User: The target is methylmalonyl-CoA/ethylmalonyl-CoA epimerase: MIKVEVTMEILQVAQHADDLDRASAFYEMLLGGPPAACNTTAGVLYFNVGRSRLLLDAAAPSCTFSFLVDDVRQSIERMHTLGVEVVDEPHVVFTHTDDTLGPAGNDEWLALIRDSEGNTVGLISHEPRHDP

The starting antibody Fv, with its heavy (HC) and light (LC) chains each numbered sequentially, is: VH: QVQLVQSGAEVKKPGASVKVSCKASGYNVNYLVINWVRQAPGQGLEWIGWISMKYGKAKYNEKFKGRVTMTRDTSISTAYMELSRLRSDDTAVYYCATPDPLTIKGLLYWGQGTLVTVSS VL: DIQMTQSPSSLSASVGDRVTITCKASQNIYNNLAWFQQKPGKAPKALIYSASSLQSGVPSRFSGSGSGTDFTLTISSLQPEDFATYYCQQERSDPATFGQGTKLEIK

Structure prediction before any mutation:
């Protein structure tokens, strides 16, 4: 018997983008695919990211958020190669000793990059702890 | 359903400014992005820019940057476009228009247009 | 700026004719194209969004197709009320440029 409760999920993150063309090129490169929708007369550009969507909005204020990636160190190596500004190099920010905030037995690695619009964007990966 | 009603026709001399209004009704104005589009006599349509009614932020076609200012007053559901240093080739019908606020697709709702004539 | 080139600039047709109007973008705009109809002295009326989606209340004789750079508006059986000027507009990049228009006249 499955009891399904509707829980709150993050459906959309809205991020400021002064130049939607520039933002589109950056996020196509970062996310590996074209935008899901665009309307420049509404000042909006959308990407699907997992079960959520990223809205790039020419009128909205900036926000901060992080993408989950497979390996943040590899991602940052790629960012350096592509000339993307790296604000913070990969480093451990949290150790998951249980499943409360992420998968137990993992360190949480964070790096920060600058997108084409001047926003700070986080990249996070979970890496097994070497010596628990 | 959104309705856009614009201010009346204007006759201006070169060097003057004009301010056209666009009043929205039938929907919460905070969900509208008001675009301005003009059409010179016998010519095609030219996009000028837009203003977010929610945030008051505007984006302008570079062609008009420095001469155009878009503002809004949400308490009376009205957007404004002001064009300064008018020249004879600014003679046109000026329209306000907005994407469908529910789909954010296409300029679905249009005002009736405001004729601005610039002549000496 | 993305240039939008319509063809033809004008055409004459009779009631009942099948009419096609093309719009070419100077670079990839994916499906971010709208079509408008404008009658003299009136504001443009939205017909098509996202290249092929009909706006609510638009007769089914109107259809749009294409993606990338090449787009077509088709009127399958021309009616008297369809004599107008037709514009495409790209919504991919600022400025949201329009085509120069296609005037459809009664023959």
């Amino acid at each position: 018997m499955i009891k399904v409760e509707v829980t709150m999920e993050i459906l959309q993150v809205a991020q400021h983008a002064d130049d939607l063309d520039r933002a589109s090129a950056f996020y196509e490169m970062l996310l590996g695919g074209p935008p899901a929708a665009c309307n420049t007369t509404a000042g909006v550009l959308y990407f699907n990211v997992g079960r959520s969507r990223l809205l790039l909005d020419a009128a909205a204020p900036s926000c901060t958020f992080s993408f989950l990636v497979d390996d943040v160190r590899q991602s940052i190596e790629r960012m350096h190669t592509l000339g993307v500004e790296v604000v913070d190099e990969p480093h451990v920010v949290f150790t998951h000793t249980d499943d409360t905030l992420g998968p137990a037995g993992n360190d949480e690695w964070l790096a920060l990059i600058r997108d084409s619009e001047g926003n700070t964007v986080g990249l996070i990966s979970h890496e097994p702890r070497h010596d628990p | 359903q959104v309705q856009l009603v614009q201010s009346g026709a204007e006759v201006k001399k070169p060097g003057a400014s004009v301010k056209v209004s666009c009043k929205a009704s039938g929907y919460n104005v905070n969900y509208l992005v008001i675009n301005w589009v003009r059409q010179a006599p016998g010519q095609g349509l030219e996009w000028i820019g837009w203003i977010s009614m929610k945030y008051g932020k505007a984006k302008y076609n570079e062609k008009f940057k420095g001469r155009v200012t878009m503002t809004r007053d949400t308490s009376i559901s009205t957007a404004y476009m002001e064009l300064s240093r008018l020249r004879s080739d600014d003679t046109a019908v000026y329209y306000c228009a907005t994407p469908d606020p529910l789909t954010i697709k296409g300029l679905l709702y249009w005002g009736q247009g405001t004729l601005v004539t610039v002549s000496s | 700026d993305i240039q939008m080139t319509q063809s033809p600039s004008s055409l004459s047709a009779s009631v009942g004719d099948r009419v096609t109007i093309t719009c070419k973008a100077s670079q990839n705009i994916y499906n971010n194209l709208a079509w408008f109809q404008q009658k003299p002295g009136k504001a443009p009326k939205a017909l098509i969004y996202s290249a092929s989606s009909l706006q609510s209340g638009v007769p089914s004789r109107f259809s749009g197709s294409g993606s990338g750079t090449d787009f077509t508006l088709t009127i399958s059986s021309l009616q008297p009320e369809d004599f107008a000027t037709y514009y495409c507009q790209q919504e991919r990049s600022d400025p949201a440029t329009f085509g120069q228009g296609t005037k459809l006249e009664i023959k």

Advisor: All structures and effects described here are computed, not measured, with each effect resting on how a structure prediction model rates the interface.

User: What does HC W50N do?

Advisor: It leaves predicted binding about the same, so the start remains the running best. In CDR-H2, HC Trp50 hydrogen-bonds to the backbone of the target's Thr40 and rests against its Thr41, Gly43, Ala58 and Ala59. Asparagine keeps the bond but gives up the packing. New bonds from HC Lys59 to Thr40 may compensate.

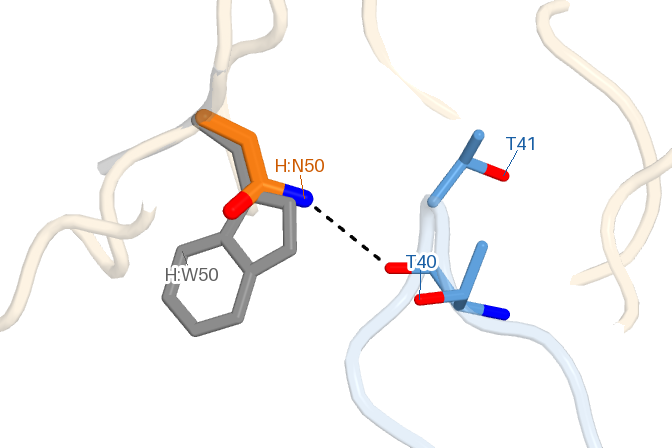
HC W50N near target Thr40 and Thr41, with the old binder laid onto the new pose, the old side chain gray, the new one orange and the target blue. In every panel, a dashed line is a polar contact in that particular model; the text follows the consensus of the predictions, so the two can differ.

User: And LC D94P?

Advisor: The calculation disfavors it. LC Asp94, in CDR-L3, hydrogen-bonds to the target's Thr40. Proline cannot make that side-chain bond and restricts the backbone, but the variant has no reliable pose to confirm either explanation.

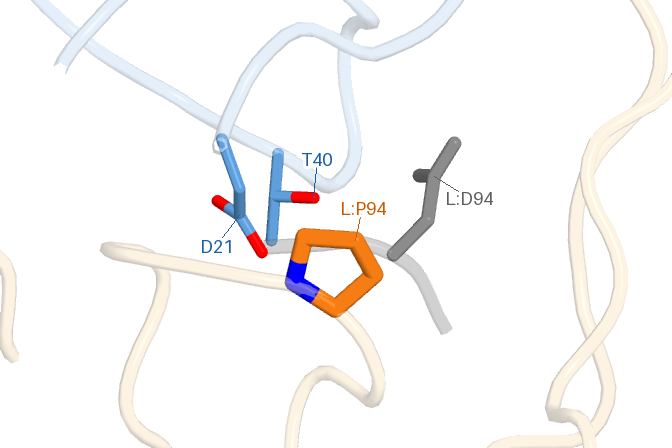
LC D94P beside target Asp21 and Thr40.

User: What about HC N35G/W50I/L107F?

Advisor: This set is predicted to impair binding severely. All three original residues touch the target's Thr41, and HC Asn35, in CDR-H1, also bonds to its backbone. Reshaping so much around one threonine may spoil the fit, though the pose is uncertain and this step cannot single out a swap.

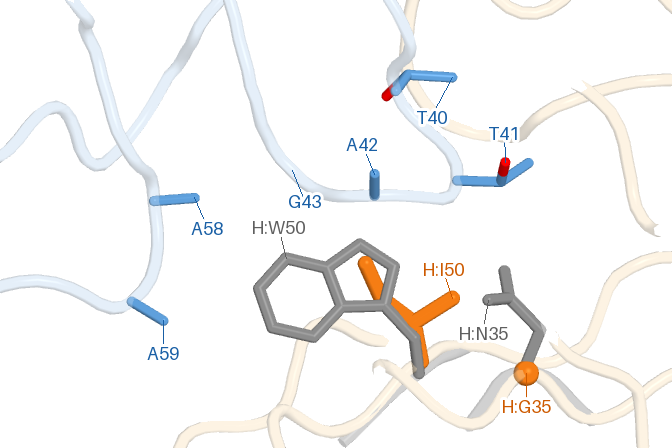
HC W50I and N35G, laid onto the earlier design's pose, with target Thr40 through Gly43, Ala58 and Ala59.

User: How does HC T103K with LC E91Q/D94F fare?

Advisor: It is favored by the calculation and becomes the running best. In CDR-H3, HC Thr103 has no stable contact, whereas lysine lies against the target's Ala42 and Val44 and takes over a backbone bond to Asn39 from HC Ile104. LC Gln91 keeps the backbone pairing with Thr40 and shifts its packing from Asn39 to Thr41. LC Phe94 bonds to Thr40 through its backbone. Removing two negative charges near these uncharged residues may help, but the credit belongs to the set.

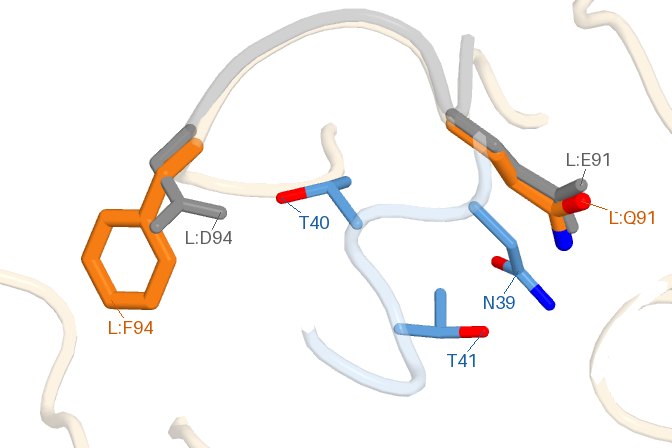
LC E91Q/D94F with target Asn39, Thr40 and Thr41.

User: What happens with LC A96T?

Advisor: Binding is predicted to improve, and the swap is carried forward. LC Ala96, in CDR-L3, only grazes the target's Thr40 and Thr41, while the larger threonine settles against Thr41, probably filling spare room. Nearby, LC Gln91 gains a bond to Thr40, and LC Phe94 trades its backbone bond for packing on Leu20 and Thr40.

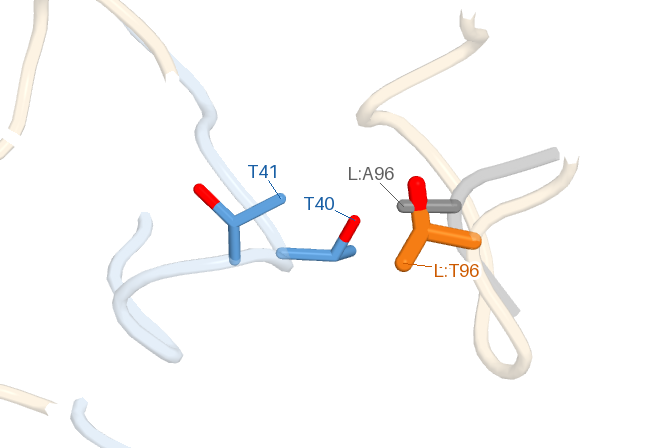
LC A96T next to target Thr40 and Thr41.

User: And HC P99M/L108A with LC F94L?

Advisor: The calculation strongly disfavors them. At HC 99, in CDR-H3, proline touches the target's Thr41 and Ala42, but methionine keeps only Ala42. At LC 94, leucine keeps Thr40 but loses Leu20 and Ala58. HC 108 has no stable contact either way, while HC Lys103 loses its hold. Thinner packing is a plausible cause, with no one swap isolated.

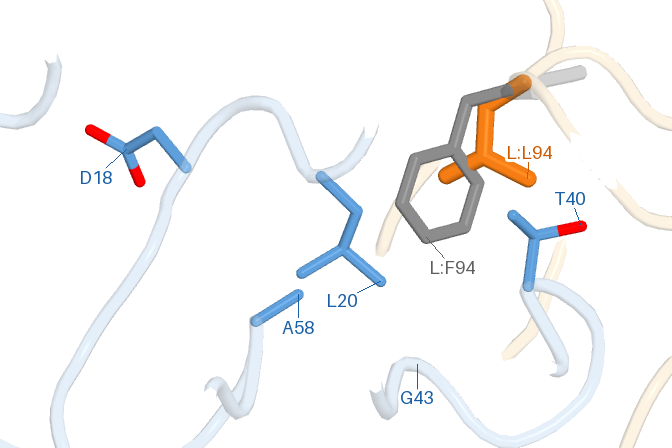
LC F94L with target Asp18, Leu20, Thr40, Gly43 and Ala58.

User: What does HC K105S change?

Advisor: Predicted binding holds level, and the swap is not kept. HC Lys105 only brushes the target's Asn39. Serine makes a backbone bond to it, but HC Lys103 loses its own, along with its packing. CDR-H3 seems to exchange one grip for another.

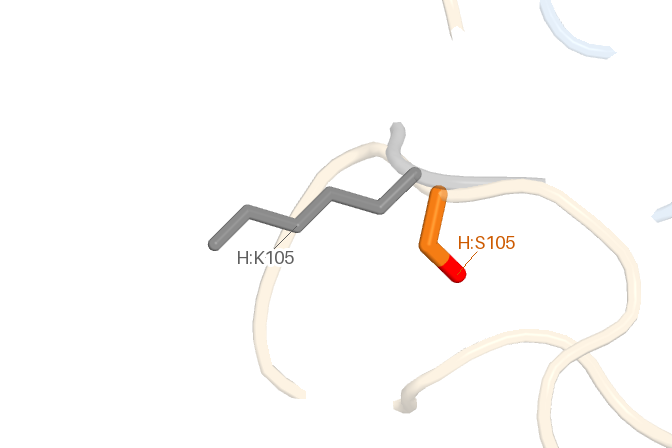
HC K105S, with no target residue close enough to draw.

User: How about LC Q91D?

Advisor: It is predicted to impair binding sharply. Aspartate keeps glutamine's backbone pairing with the target's Thr40 and adds hydrogen bonds to Thr40 and Thr41, yet LC Phe94 slips off Leu20 and Ala58. That lost packing, or the cost of shielding a short, charged side chain from water, may outweigh the extra bonds.

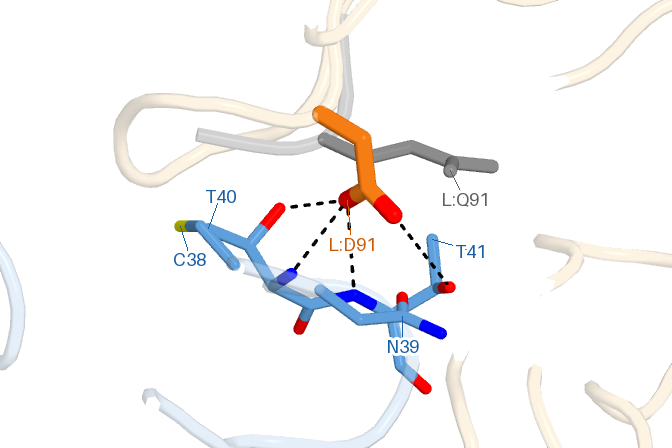
LC Q91D among target Cys38, Asn39, Thr40 and Thr41.

User: And HC K57R?

Advisor: The calculation is indifferent, so lysine stays. Both side chains reach from CDR-H2 to form a salt bridge with the target's Asp18 and touch Ala59. Arginine replaces a bond to the target's Ala58 backbone with one to His16, apparently an even trade that preserves the positive charge.

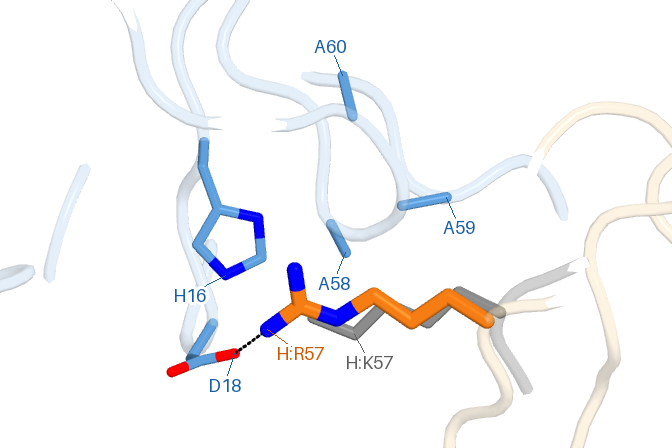
HC K57R with target His16, Asp18, Ala58, Ala59 and Ala60.

User: What does HC N35G do by itself?

Advisor: It is heavily disfavored by the calculation. HC Asn35 both packs against the target's Thr41 and bonds to its backbone, and glycine has no side chain for either job. No dependable pose emerges, but the result suggests that this swap could have been enough to sink the earlier triple containing it.

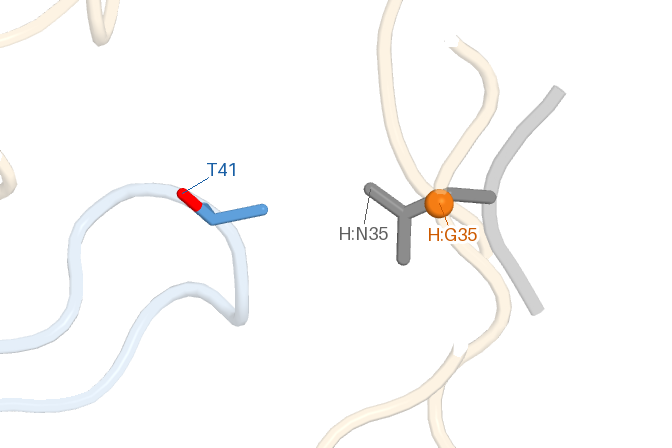
HC N35G beside target Thr41.

User: What about HC K103I with LC Q91E/F94N?

Advisor: Together they are predicted to impair binding greatly. They replace the lysine lying on the target's Ala42 and Val44, restore a negative charge beside Thr40 and Thr41, and remove the ring covering Leu20. Any of these could matter, and the pose is too uncertain to show which contacts survive.

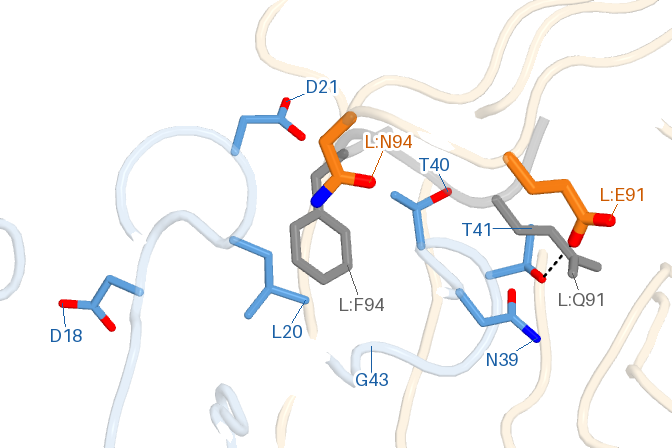
LC Q91E/F94N with target Asp18, Leu20, Asp21, Asn39, Thr40, Thr41 and Gly43.

User: And HC Y55E/K103H with LC Y30F?

Advisor: The combination is disfavored by the calculation. HC Tyr55, in CDR-H2, spans the target's Ala59, Ala60 and Pro61, a nonpolar patch where glutamate reaches only Ala59. HC His103 keeps Asn39 and Ala42 but misses Val44. LC Phe30 loses tyrosine's faint touch on Glu28, and LC Thr96 leaves Thr41. These losses may add up, but their shares are unknown.

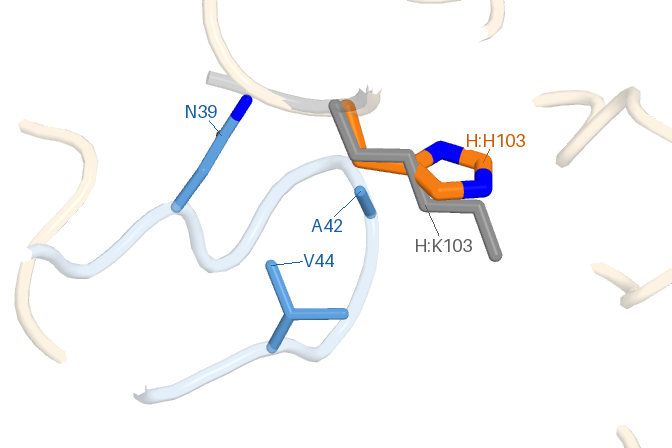
HC K103H with target Asn39, Ala42 and Val44.

User: How does HC L107G fare?

Advisor: There is essentially no predicted change, and leucine stays. Glycine gives up the contact with the target's Thr41, but HC Leu108 takes it over, while HC Ile104 reaches Tyr46 and HC Lys105 reaches Ala37. CDR-H3 appears able to rearrange around the gap, even as HC Lys103 loses contacts.

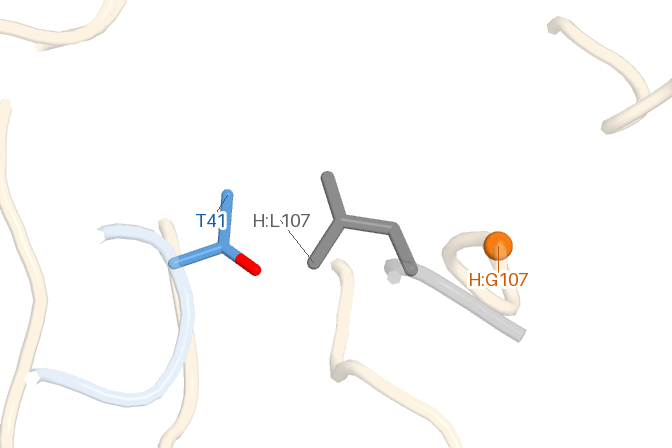
HC L107G near target Thr41.

User: What about HC L102S/K105S with LC Y30R?

Advisor: These swaps are predicted to improve binding and join the running best. In CDR-L1, LC Arg30 turns a faint contact with the target's Glu28 into a salt bridge and leans on Pro35. LC Arg92 also pairs with Glu28, and LC Asn32 bonds to the Cys38 backbone. HC Ser105 bonds to Asn39, while HC Ser102 gives up leucine's slight touch on Tyr46. Since K105S alone is neutral, charge pairing is an appealing explanation, though Y30R is not isolated.

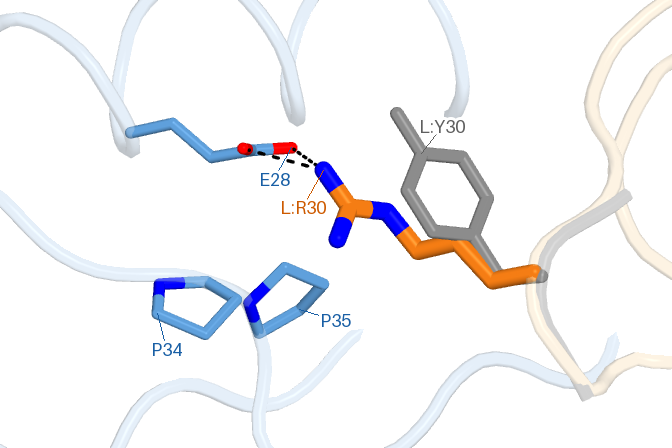
LC Y30R with target Glu28, Pro34 and Pro35.

User: And HC K54F/A58P with LC S93Q?

Advisor: The prediction hardly moves, so they are not adopted. Neither HC position has a stable target contact before or after. LC Gln93 bonds to and packs against the target's Asp21, which serine only skims. That gain may be offset as HC Pro99 leaves Thr41 and LC Arg30 leaves Pro35.

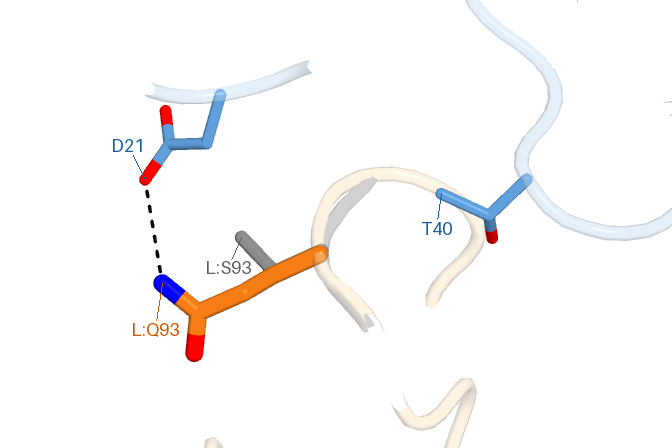
LC S93Q beside target Asp21 and Thr40.

User: Which design is best overall?

Advisor: The one carrying HC L102S/T103K/K105S and LC Y30R/E91Q/D94F/A96T. Its predicted binding is far better than the start's, with moderate confidence in the modelled interface.

Its sequence is: VH: QVQLVQSGAEVKKPGASVKVSCKASGYNVNYLVINWVRQAPGQGLEWIGWISMKYGKAKYNEKFKGRVTMTRDTSISTAYMELSRLRSDDTAVYYCATPDPSKISGLLYWGQGTLVTVSS VL: DIQMTQSPSSLSASVGDRVTITCKASQNIRNNLAWFQQKPGKAPKALIYSASSLQSGVPSRFSGSGSGTDFTLTISSLQPEDFATYYCQQQRSFPTTFGQGTKLEIK

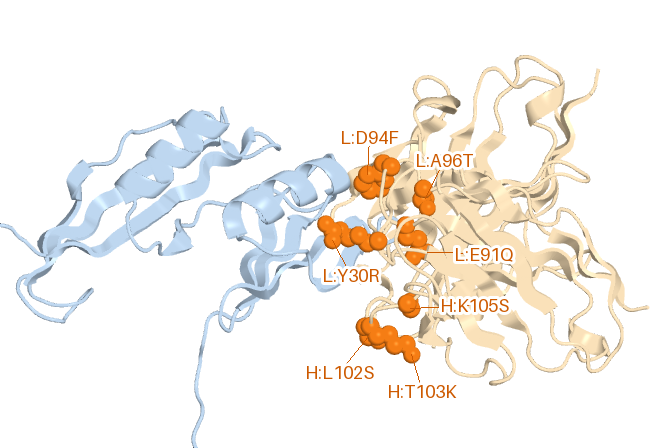
The whole final complex, with the target pale blue, the binder pale orange and side chains that differ from the start as orange spheres.

User: What does this target want from a binder?

Advisor: The predictions favor a close, largely uncharged fit around the target's Asn39 to Ala42. Single swaps support asparagine at HC 35, threonine over alanine at LC 96, and glutamine over aspartate at LC 91. CDR-H3 supplies a backbone bond to Asn39, apparently from any of several positions.

Less directly, they favor aromatic rings at LC 94, over the target's Leu20, and at HC 55, over Ala59 to Pro61, with HC Pro99 against Thr41 and Ala42. Positive side chains suit the target's acidic residues: lysine or arginine at HC 57 for Asp18, and arginines at LC 30 for Glu28 and LC 92 for Asp21 and Glu28.

HC Trp50 and HC Leu107 touch the target but each tolerates a smaller replacement. The calculation argues against glycine at HC 35, proline at LC 94 and aspartate at LC 91, where extra hydrogen bonds accompany much weaker predicted binding.